User: The target is a YbaB/EbfC family nucleoid-associated protein from Bacteroidota.

Target sequence: MTIAAVKKATNGKSVTPSMETKKDEQVVKENPILSLEKRIQKVQNLGIVIEKWKKLNDAKQNLSEFQLGNDGLSSTITLKDASGREFKTSHNIVVSTVLESVQAVLDQKIVEVEAQINFE

Starting minibinder sequence: NNDDEDLSKSELFFAIAANNFALIATNGGSFEEFKKRLAEAYDSSGLDDPSIFKSAFKFFEKLFDIIN

This is the structural model for those sequences.
């Protein structure tokens, strides 16, 4: 495949048809069927991506619960520092700006991660 | 009479921080970049309340941890 080398130096080699020949050459599959190693790696990678997906969705759900006015009638944002001191606002523009900004980022990231979830 | 929206300095700061978060995070920016913009927004706000800065810092730091 060596064919190029075949034409010049050697040919149809008894050995090397694809060097790839060593023990690791179990990965030498001419057809497009994935090797077992590749499939195992795929599953491991999917597990990582799915965990990321869950983490992002959990954050989005917590943000929705944070809105509280799930029906949009009234909502308040409360933040606490490590000492328990609060910042709190229910100003419509501030609340909507914060929630829309954070939601936009989470939604974008979720779409990106979902695109990586591929079972084929 | 000074503000037609009747926003407090804290409220304006937090809204600006959220906009900065969206801009930076959607463009692949880092939390380090965000920290600079947060400090700039705080300094520009005229706030003298470090607790508000720390609360915003902690809130957005967690968001960056989640999206990274």
């Amino acid at each position: 495949m060596t064919i190029a080398a075949v034409k010049k130096a050697t040919n149809g080699k008894s050995v090397t048809p694809s060097m790839e020949t060593k023990k690791d050459e179990q990965v030498v599959k001419e057809n497009p069927i994935l090797s077992l190693e590749k499939r195992i790696q795929k599953v491991q990678n999917l597990g990582i991506v799915i965990e990321k997906w869950k983490k992002l969705n959990d954050a989005k759900q917590n943000l929705s619960e944070f809105q509280l006015g799930n029906d949009g009638l009234s909502s308040t944002i409360t933040l606490k520092d490590a000492s328990g001191r609060e910042f709190k606002t229910s100003h419509n523009i501030v609340v909507s700006t914060v929630l829309e900004s954070v939601q936009a980022v989470l939604d974008q990231k979720i779409v990106e991660v979902e695109a990586q979830i591929n079972f084929e | 009479n000074n503000d037609d929206e009747d926003l407090s300095k804290s409220e304006l700061f937090f809204a600006i921080a959220a906009n900065n978060f969206a801009l930076i995070a959607t463009n692949g920016g880092s939390f380090e970049e965000f920290k600079k913009r947060l400090a700039e927004a705080y300094d520009s706000s005229g706030l003298d309340d470090p607790s508000i800065f720390k609360s915003a810092f902690k809130f957005f730091e967690k968001l960056f941890d989640i999206i990274n």

Model: The structures, and every gain, loss or tie in binding, are computed estimates rather than measurements.

User: Binder S10 rests on target F87, E11 touches F87 and V94 and hydrogen-bonds to T89, and S55 bonds to the target's D81 backbone. Rate S10F, E11H and S55Y together: predicted to help, hurt, or be neutral?

Model: Predicted to hurt badly, leaving no reliable pose. Rings replacing two small serines may crowd the interface, and histidine may not reproduce glutamate's hydrogen bond.

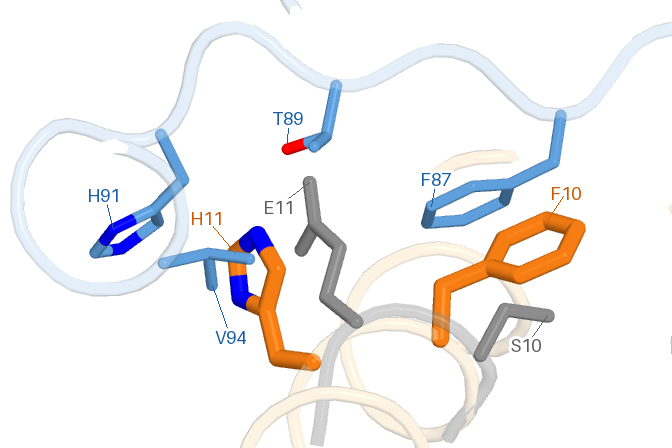
E11H and S10F overlaid on the earlier pose near target F87 and T89, with old side chains gray, new ones orange and target residues blue. Each close-up shows one of several predicted models, with close polar atoms joined by dashes; the text counts only contacts that most of the models share.

User: Binder N19 grazes target T97 and S101, T26 contacts V105 and Q108, and I66 lies against K55, L56 and A59. If we make N19D, T26V and I66V, do we lose predicted affinity?

Model: Yes, it falls steeply in the model, and the pose becomes uncertain. Valine's shorter reach at 66 or the new charge at 19 could contribute, but their effects can't be separated.

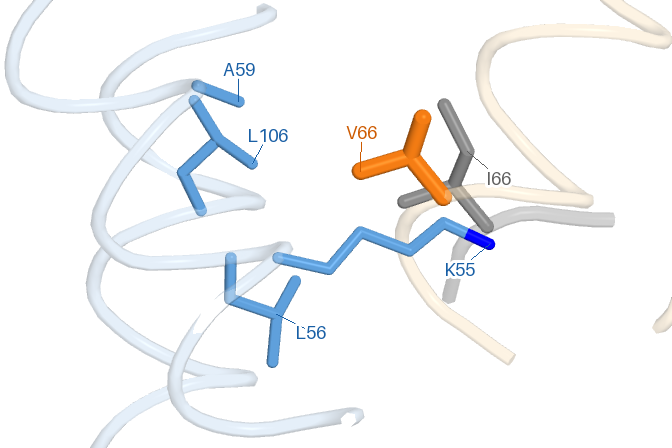
I66V beside target K55, L56 and A59.

User: Binder E5 has no stable contact, S10 meets target F87, and K58 brushes D81 and A82. Do E5D, S10K and K58Q compromise predicted binding relative to the best design so far?

Model: Yes, severely, with no dependable pose predicted. A long, charged lysine may be a poor neighbor for the target's F87 ring.

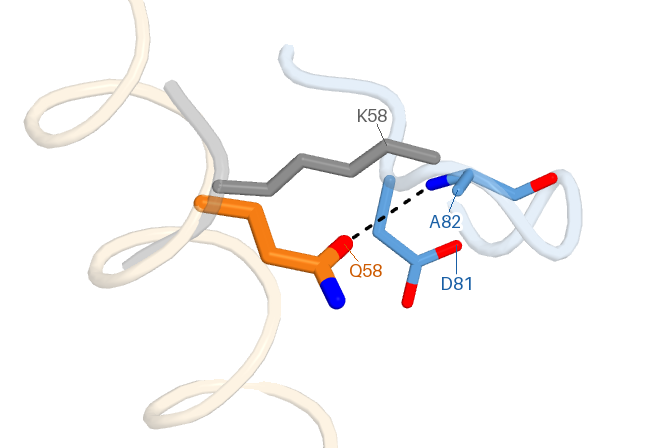
K58Q near target D81 and A82.

User: Binder S51 hydrogen-bonds to target D81 and touches R85, K58 skims D81 and A82, and I66 sits on K55, L56 and A59. Do S51N, K58V and I66Q strengthen predicted binding?

Model: No, modelled binding gets much weaker, with no clear placement. Polar glutamine may suit the L56 and A59 patch poorly, and asparagine may disturb the bond to D81.

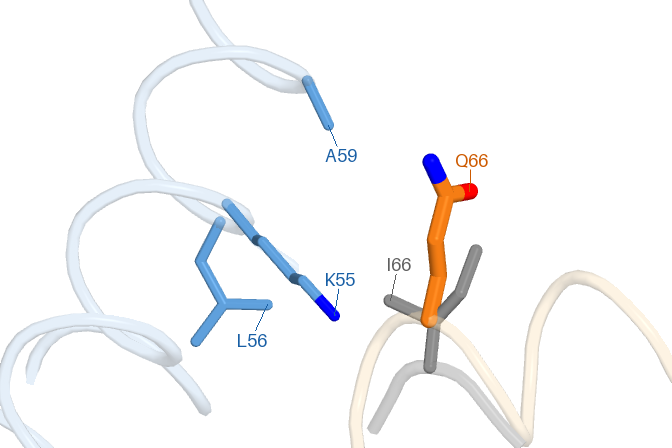
I66Q with target K55, L56 and A59.

User: Binder A15 only just reaches target T97, and S55 bonds to the D81 backbone. Describe how the A15F, S55D mutant is predicted to bind compared with the best design so far.

Model: It is expected to bind more weakly, in a shifted pose. F15 lies on target V94 and T97, but D55 has no lasting partner. Binder S10, E11 and F14 lose their packing against F87, T89 and L79, respectively. Aspartate may be repelled by target D81, or the new ring may displace the first helix.

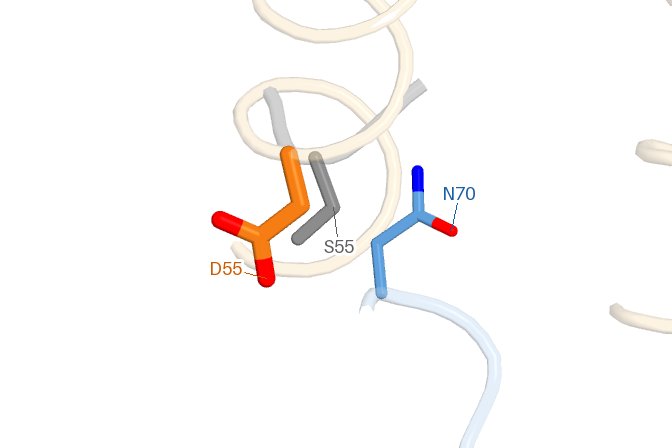
S55D near target N70, with the old binder overlaid on the new pose.

User: Binder F21 covers target V102 and V105, and F59 touches L79. True or false: the F21L, F59K mutant is predicted to bind less tightly than the best design so far.

Model: True, far less tightly in the prediction, with no trustworthy pose. Two aromatic rings leave a hydrophobic surface, and lysine would probably be costly to bury there.

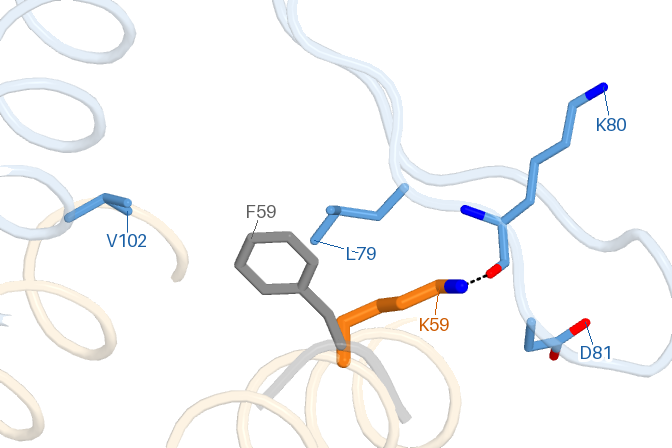
F59K among target L79, K80, D81 and V102.

User: Binder A22 touches target S101, A25 touches V105, and D49 grazes R85. Rate the predicted effect of A22V, A25F and D49Y: helps, hurts, or neutral?

Model: Hurts greatly in the model, which finds no convincing pose. The alanines may let the binder's first helix sit close to the target's helix, leaving little room for larger groups.

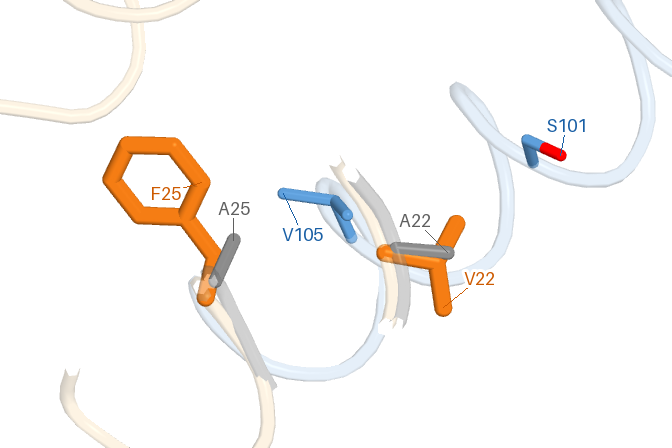
A22V and A25F facing target S101 and V105.

User: Binder E11 bonds to target T89 beside F87 and V94, A18 meets V98, and I66 contacts K55, L56 and A59. With E11Y, A18N and I66D, do we lose predicted affinity?

Model: Yes, computed affinity drops sharply and the pose is unresolved. Two nonpolar contact residues turn polar or charged while the glutamate disappears, so any of these could be responsible.

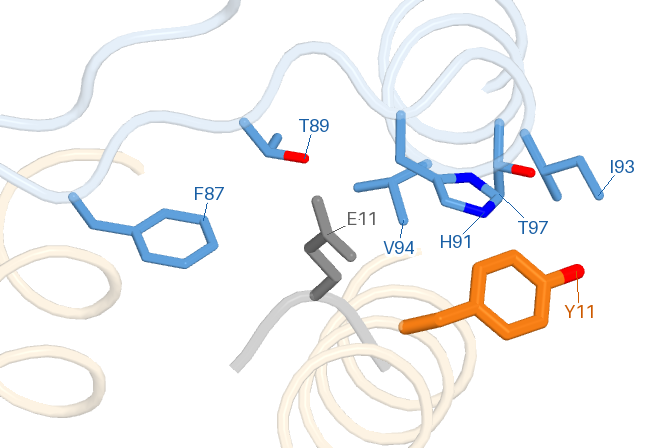
E11Y near target F87, T89, H91 and V94.

User: Binder D49 brushes target R85, and K58 brushes D81 and A82. I67 rests on L56, V105 and K109, with backbone bonds to K52 and K109. Do D49Y, K58L and I67R compromise modelled binding?

Model: Yes, heavily, and no credible pose is predicted. Arginine would bring positive charge to a hydrophobic patch flanked by target lysines, a plausible mismatch.

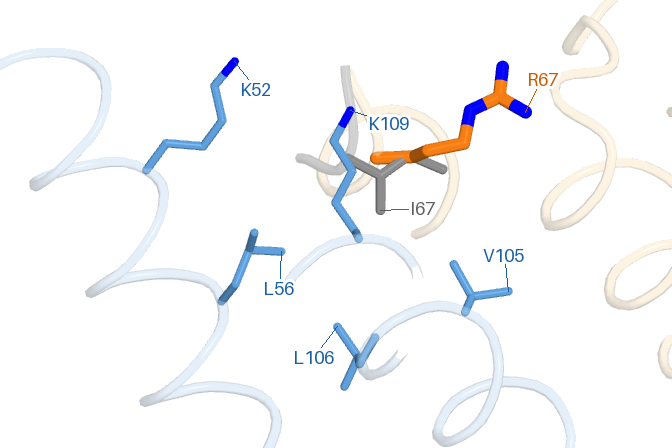
I67R beside target K52, L56, V105 and K109.

User: Binder E5 has no steady partner, I52 leans on target F87, and F59 on L79. Do E5G, I52A and F59L strengthen predicted binding?

Model: No, it is expected to weaken greatly, with no settled pose. Shrinking both hydrophobic residues probably leaves the target's strands less well covered.

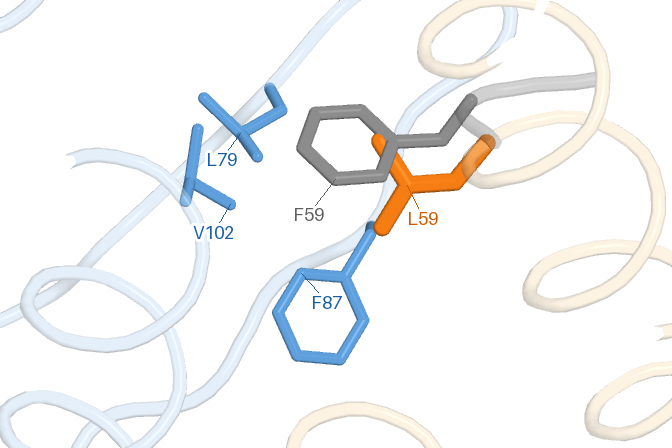
F59L with target L79, F87 and V102.

User: Binder N19 skims target T97 and S101, T26 touches V105 and Q108 with a backbone bond to the latter, and D65 grazes K55. How does the N19S, T26K, D65Y mutant's predicted binding compare with the best design so far?

Model: It is computed to be much weaker. S19 stays marginal, and Y65 finds no stable contact. K26 keeps the Q108 interactions but trades V105 for A104. These modest changes don't explain such a large drop.

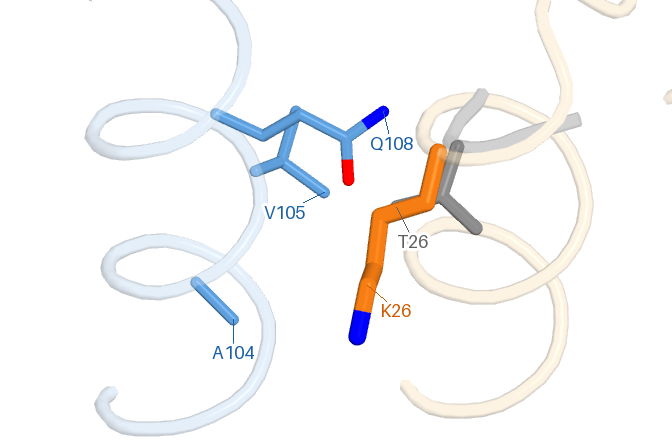
T26K near target A104, V105 and Q108.

User: Binder F14 contacts target I77, L79, F87 and V98, N19 skims T97 and S101, and N68's backbone bonds to K52. True or false: the F14L, N19P, N68Q mutant is predicted to bind less tightly than the best design so far.

Model: False; it is predicted to bind more tightly, and all three substitutions carry forward. L14 keeps target L79 and F87, P19 settles on T97, and Q68 only grazes K52 and K109. Binder A18 also reaches T97, and S55 adds a bond to the K80 backbone. Proline usually strains a helix, but here it may combine with the smaller leucine to seat the helix better.

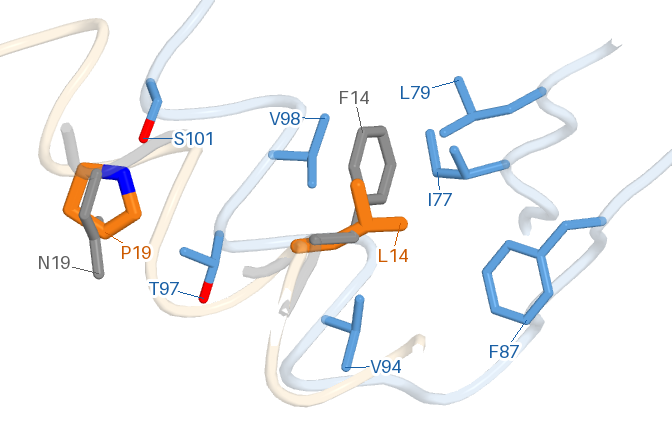
F14L and N19P facing target L79, F87, T97 and V98.

User: In this design, binder E11 bonds to target T89 and touches V94, S51 brushes D81 and R85, and F59 covers L79 and V102. Rate E11Q, S51N and F59I: predicted to help, hurt, or be neutral?

Model: Predicted to hurt considerably, with no reliable pose. Though chemically conservative, these substitutions remove a charge at 11 and a ring at 59, either of which may matter.

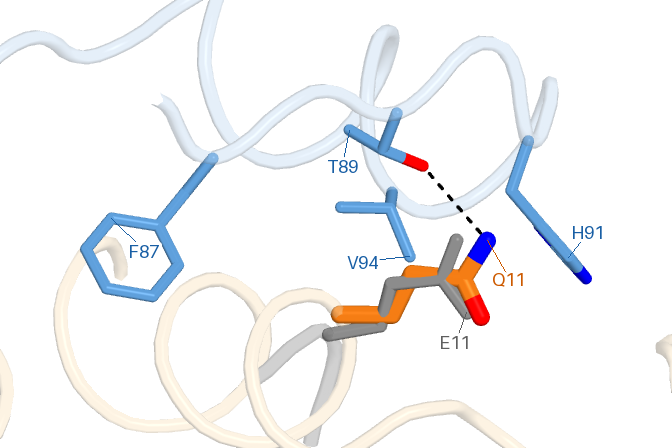
E11Q near target F87, T89 and V94.

User: Binder D3 barely reaches target H91, E11 engages T89 and V94, and K58 grazes A82. If we make D3A, E11A and K58E, do we lose predicted affinity?

Model: Yes, a great deal in the model, and placement is uncertain. Alanine's side chain cannot hydrogen-bond to T89, making position 11 the likeliest cause.

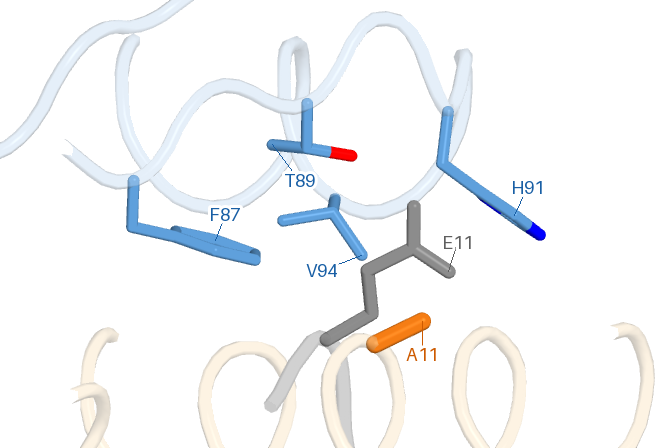
E11A beside target T89, H91 and V94.

User: Binder L7 touches target H91, and E11 engages T89 and V94. S55 nestles against L79, K80 and D81, bonding to the K80 and D81 backbone. Do L7V, E11S and S55R compromise predicted binding?

Model: Yes, the expected loss is large. V7 moves to target F87, S11 only brushes V94, and R55 skims L79 and K80 without the hydrogen bonds. Binder L14 gains V94, but L14 and F59 leave L79, and I52 leaves F87. Arginine may be too large to fit against this strand, and serine too short to reach T89.

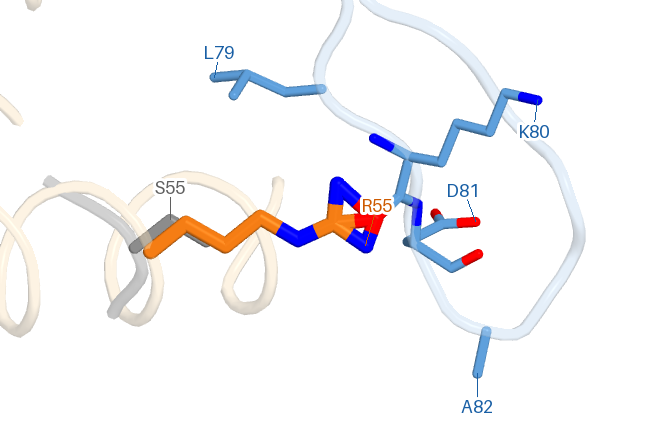
S55R along target L79, K80 and D81.

User: Binder S10 meets target F87, L14 meets L79 and F87, and F21 covers V102 and V105. Do S10Q, L14F and F21Y strengthen modelled binding?

Model: No, predicted binding gets weaker, although each keeps its partners. Binder E11 gains F87, S51 bonds to R85, and I52 switches from F87 to R85, while A18 loses T97 and S55 loses L79. The extra bulk may subtly unseat the helices.

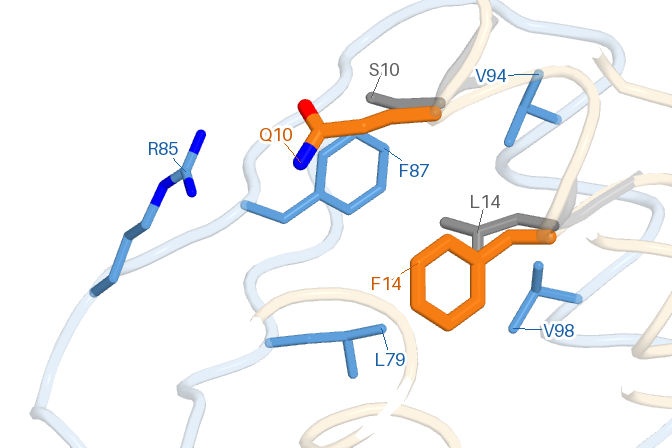
L14F and S10Q near target L79, R85 and F87.

User: Binder K58 grazes target A82, and binder L63 touches V102. Describe the K58E, L63Y mutant's predicted binding against the best design so far.

Model: It is modelled to bind more tightly, so both substitutions carry forward. E58 lies against target D81 and bonds to the A82 backbone, and Y63 spans V102 and L106. Binder E11 gains F87 and L14 gains V94 and V98, though S55 loses its K80 bond. Tyrosine plausibly fills more of the hydrophobic surface, but its share of the gain isn't isolated.

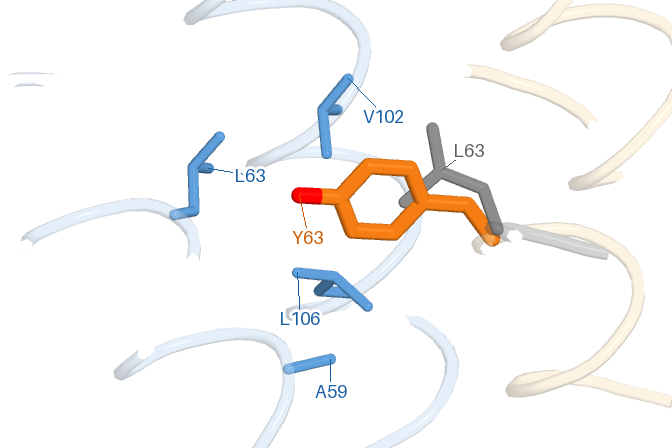
L63Y among target A59, L63, V102 and L106.

User: Binder A18 touches target T97 and V98 with a backbone bond to S101, F21 covers V102 and V105, and F59 spans L79, V98 and V102. True or false: the A18N, F21I, F59L mutant is predicted to bind less tightly than the best design so far.

Model: True, much less tightly in the model, with no dependable pose. Aliphatic side chains may not replace the rings' broad coverage, and asparagine may crowd a tight spot.

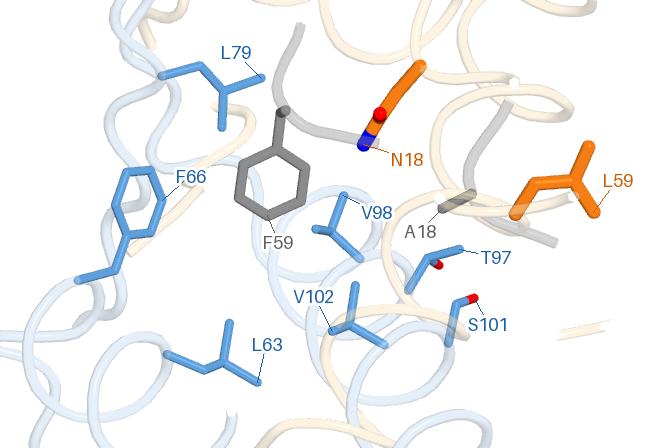
F59L and A18N overlaid on the earlier pose near target L79, T97, V98 and V102.

User: Binder L14 contacts target L79, F87, V94 and V98, K54 touches D81, and E58 touches D81 and bonds to the A82 backbone. Rate L14I, K54I and E58K: predicted to help, hurt, or be neutral?

Model: Predicted to help, and all three are kept. I14 retains only L79, I54 stays on D81, and K58 touches D81 and A82, bonding to the D81 backbone. Binder S51 bonds to D81, S55 gains K80 and F59 gains E65, while I67 loses L56. Lysine may suit acidic D81 better than glutamate does, which would also point to Y63 as the source of the earlier gain.

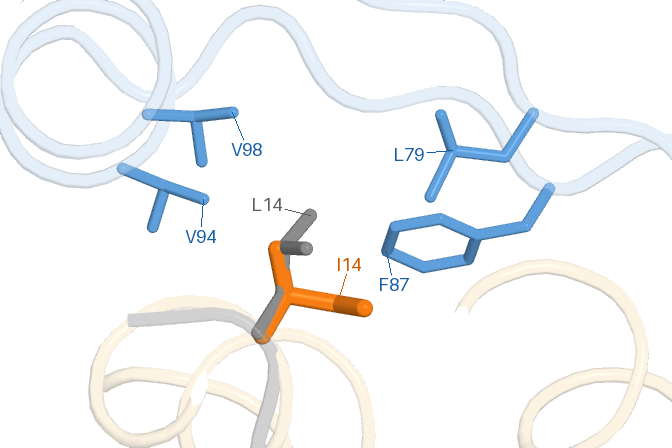
L14I near target L79, F87, V94 and V98.

User: Which design is best overall?

Model: That mutant, which carries F14I, N19P, K54I, L63Y and N68Q relative to the start. It is predicted to bind far better, with a confidently modelled interface.

Final sequence: NNDDEDLSKSELFIAIAAPNFALIATNGGSFEEFKKRLAEAYDSSGLDDPSIFISAFKFFEKYFDIIQ

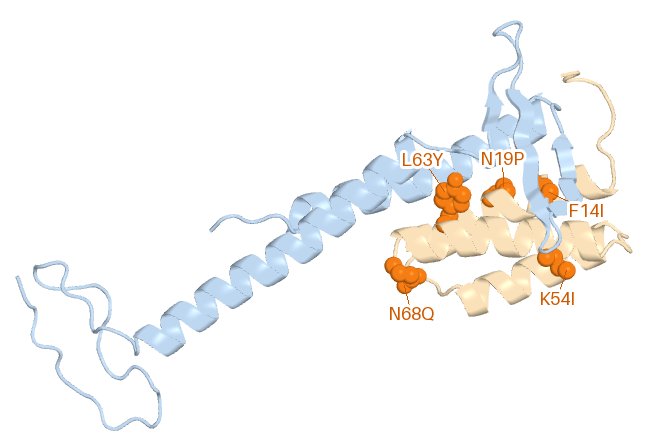
The final complex, with the target pale blue, the binder pale orange and side chains differing from the start as orange spheres.

User: What does this target want from a binder?

Model: The predictions favor broad hydrophobic cover of target L79, V98, V102, V105 and L106, with phenylalanine at binder 21 and 59, tyrosine at 63 and a medium aliphatic residue at 14. Isoleucines at binder 52, 66 and 67 cover F87, L56 with A59, and V105, respectively. Compact residues at 10, 18, 19, 22 and 25 appear to let the first helix sit close.

The favored polar contacts are binder E11 to target T89, T26's backbone to Q108, and S51, S55 and K58 to D81. In the final model, binder K62 and Y63 also engage target E65.

The predictions argue against replacing binder E11, F21 or F59, enlarging S10, S55 or the contacting alanines, and putting polar or charged groups at 66 or 67. Every mutant combines substitutions, so these preferences for individual positions remain inferences.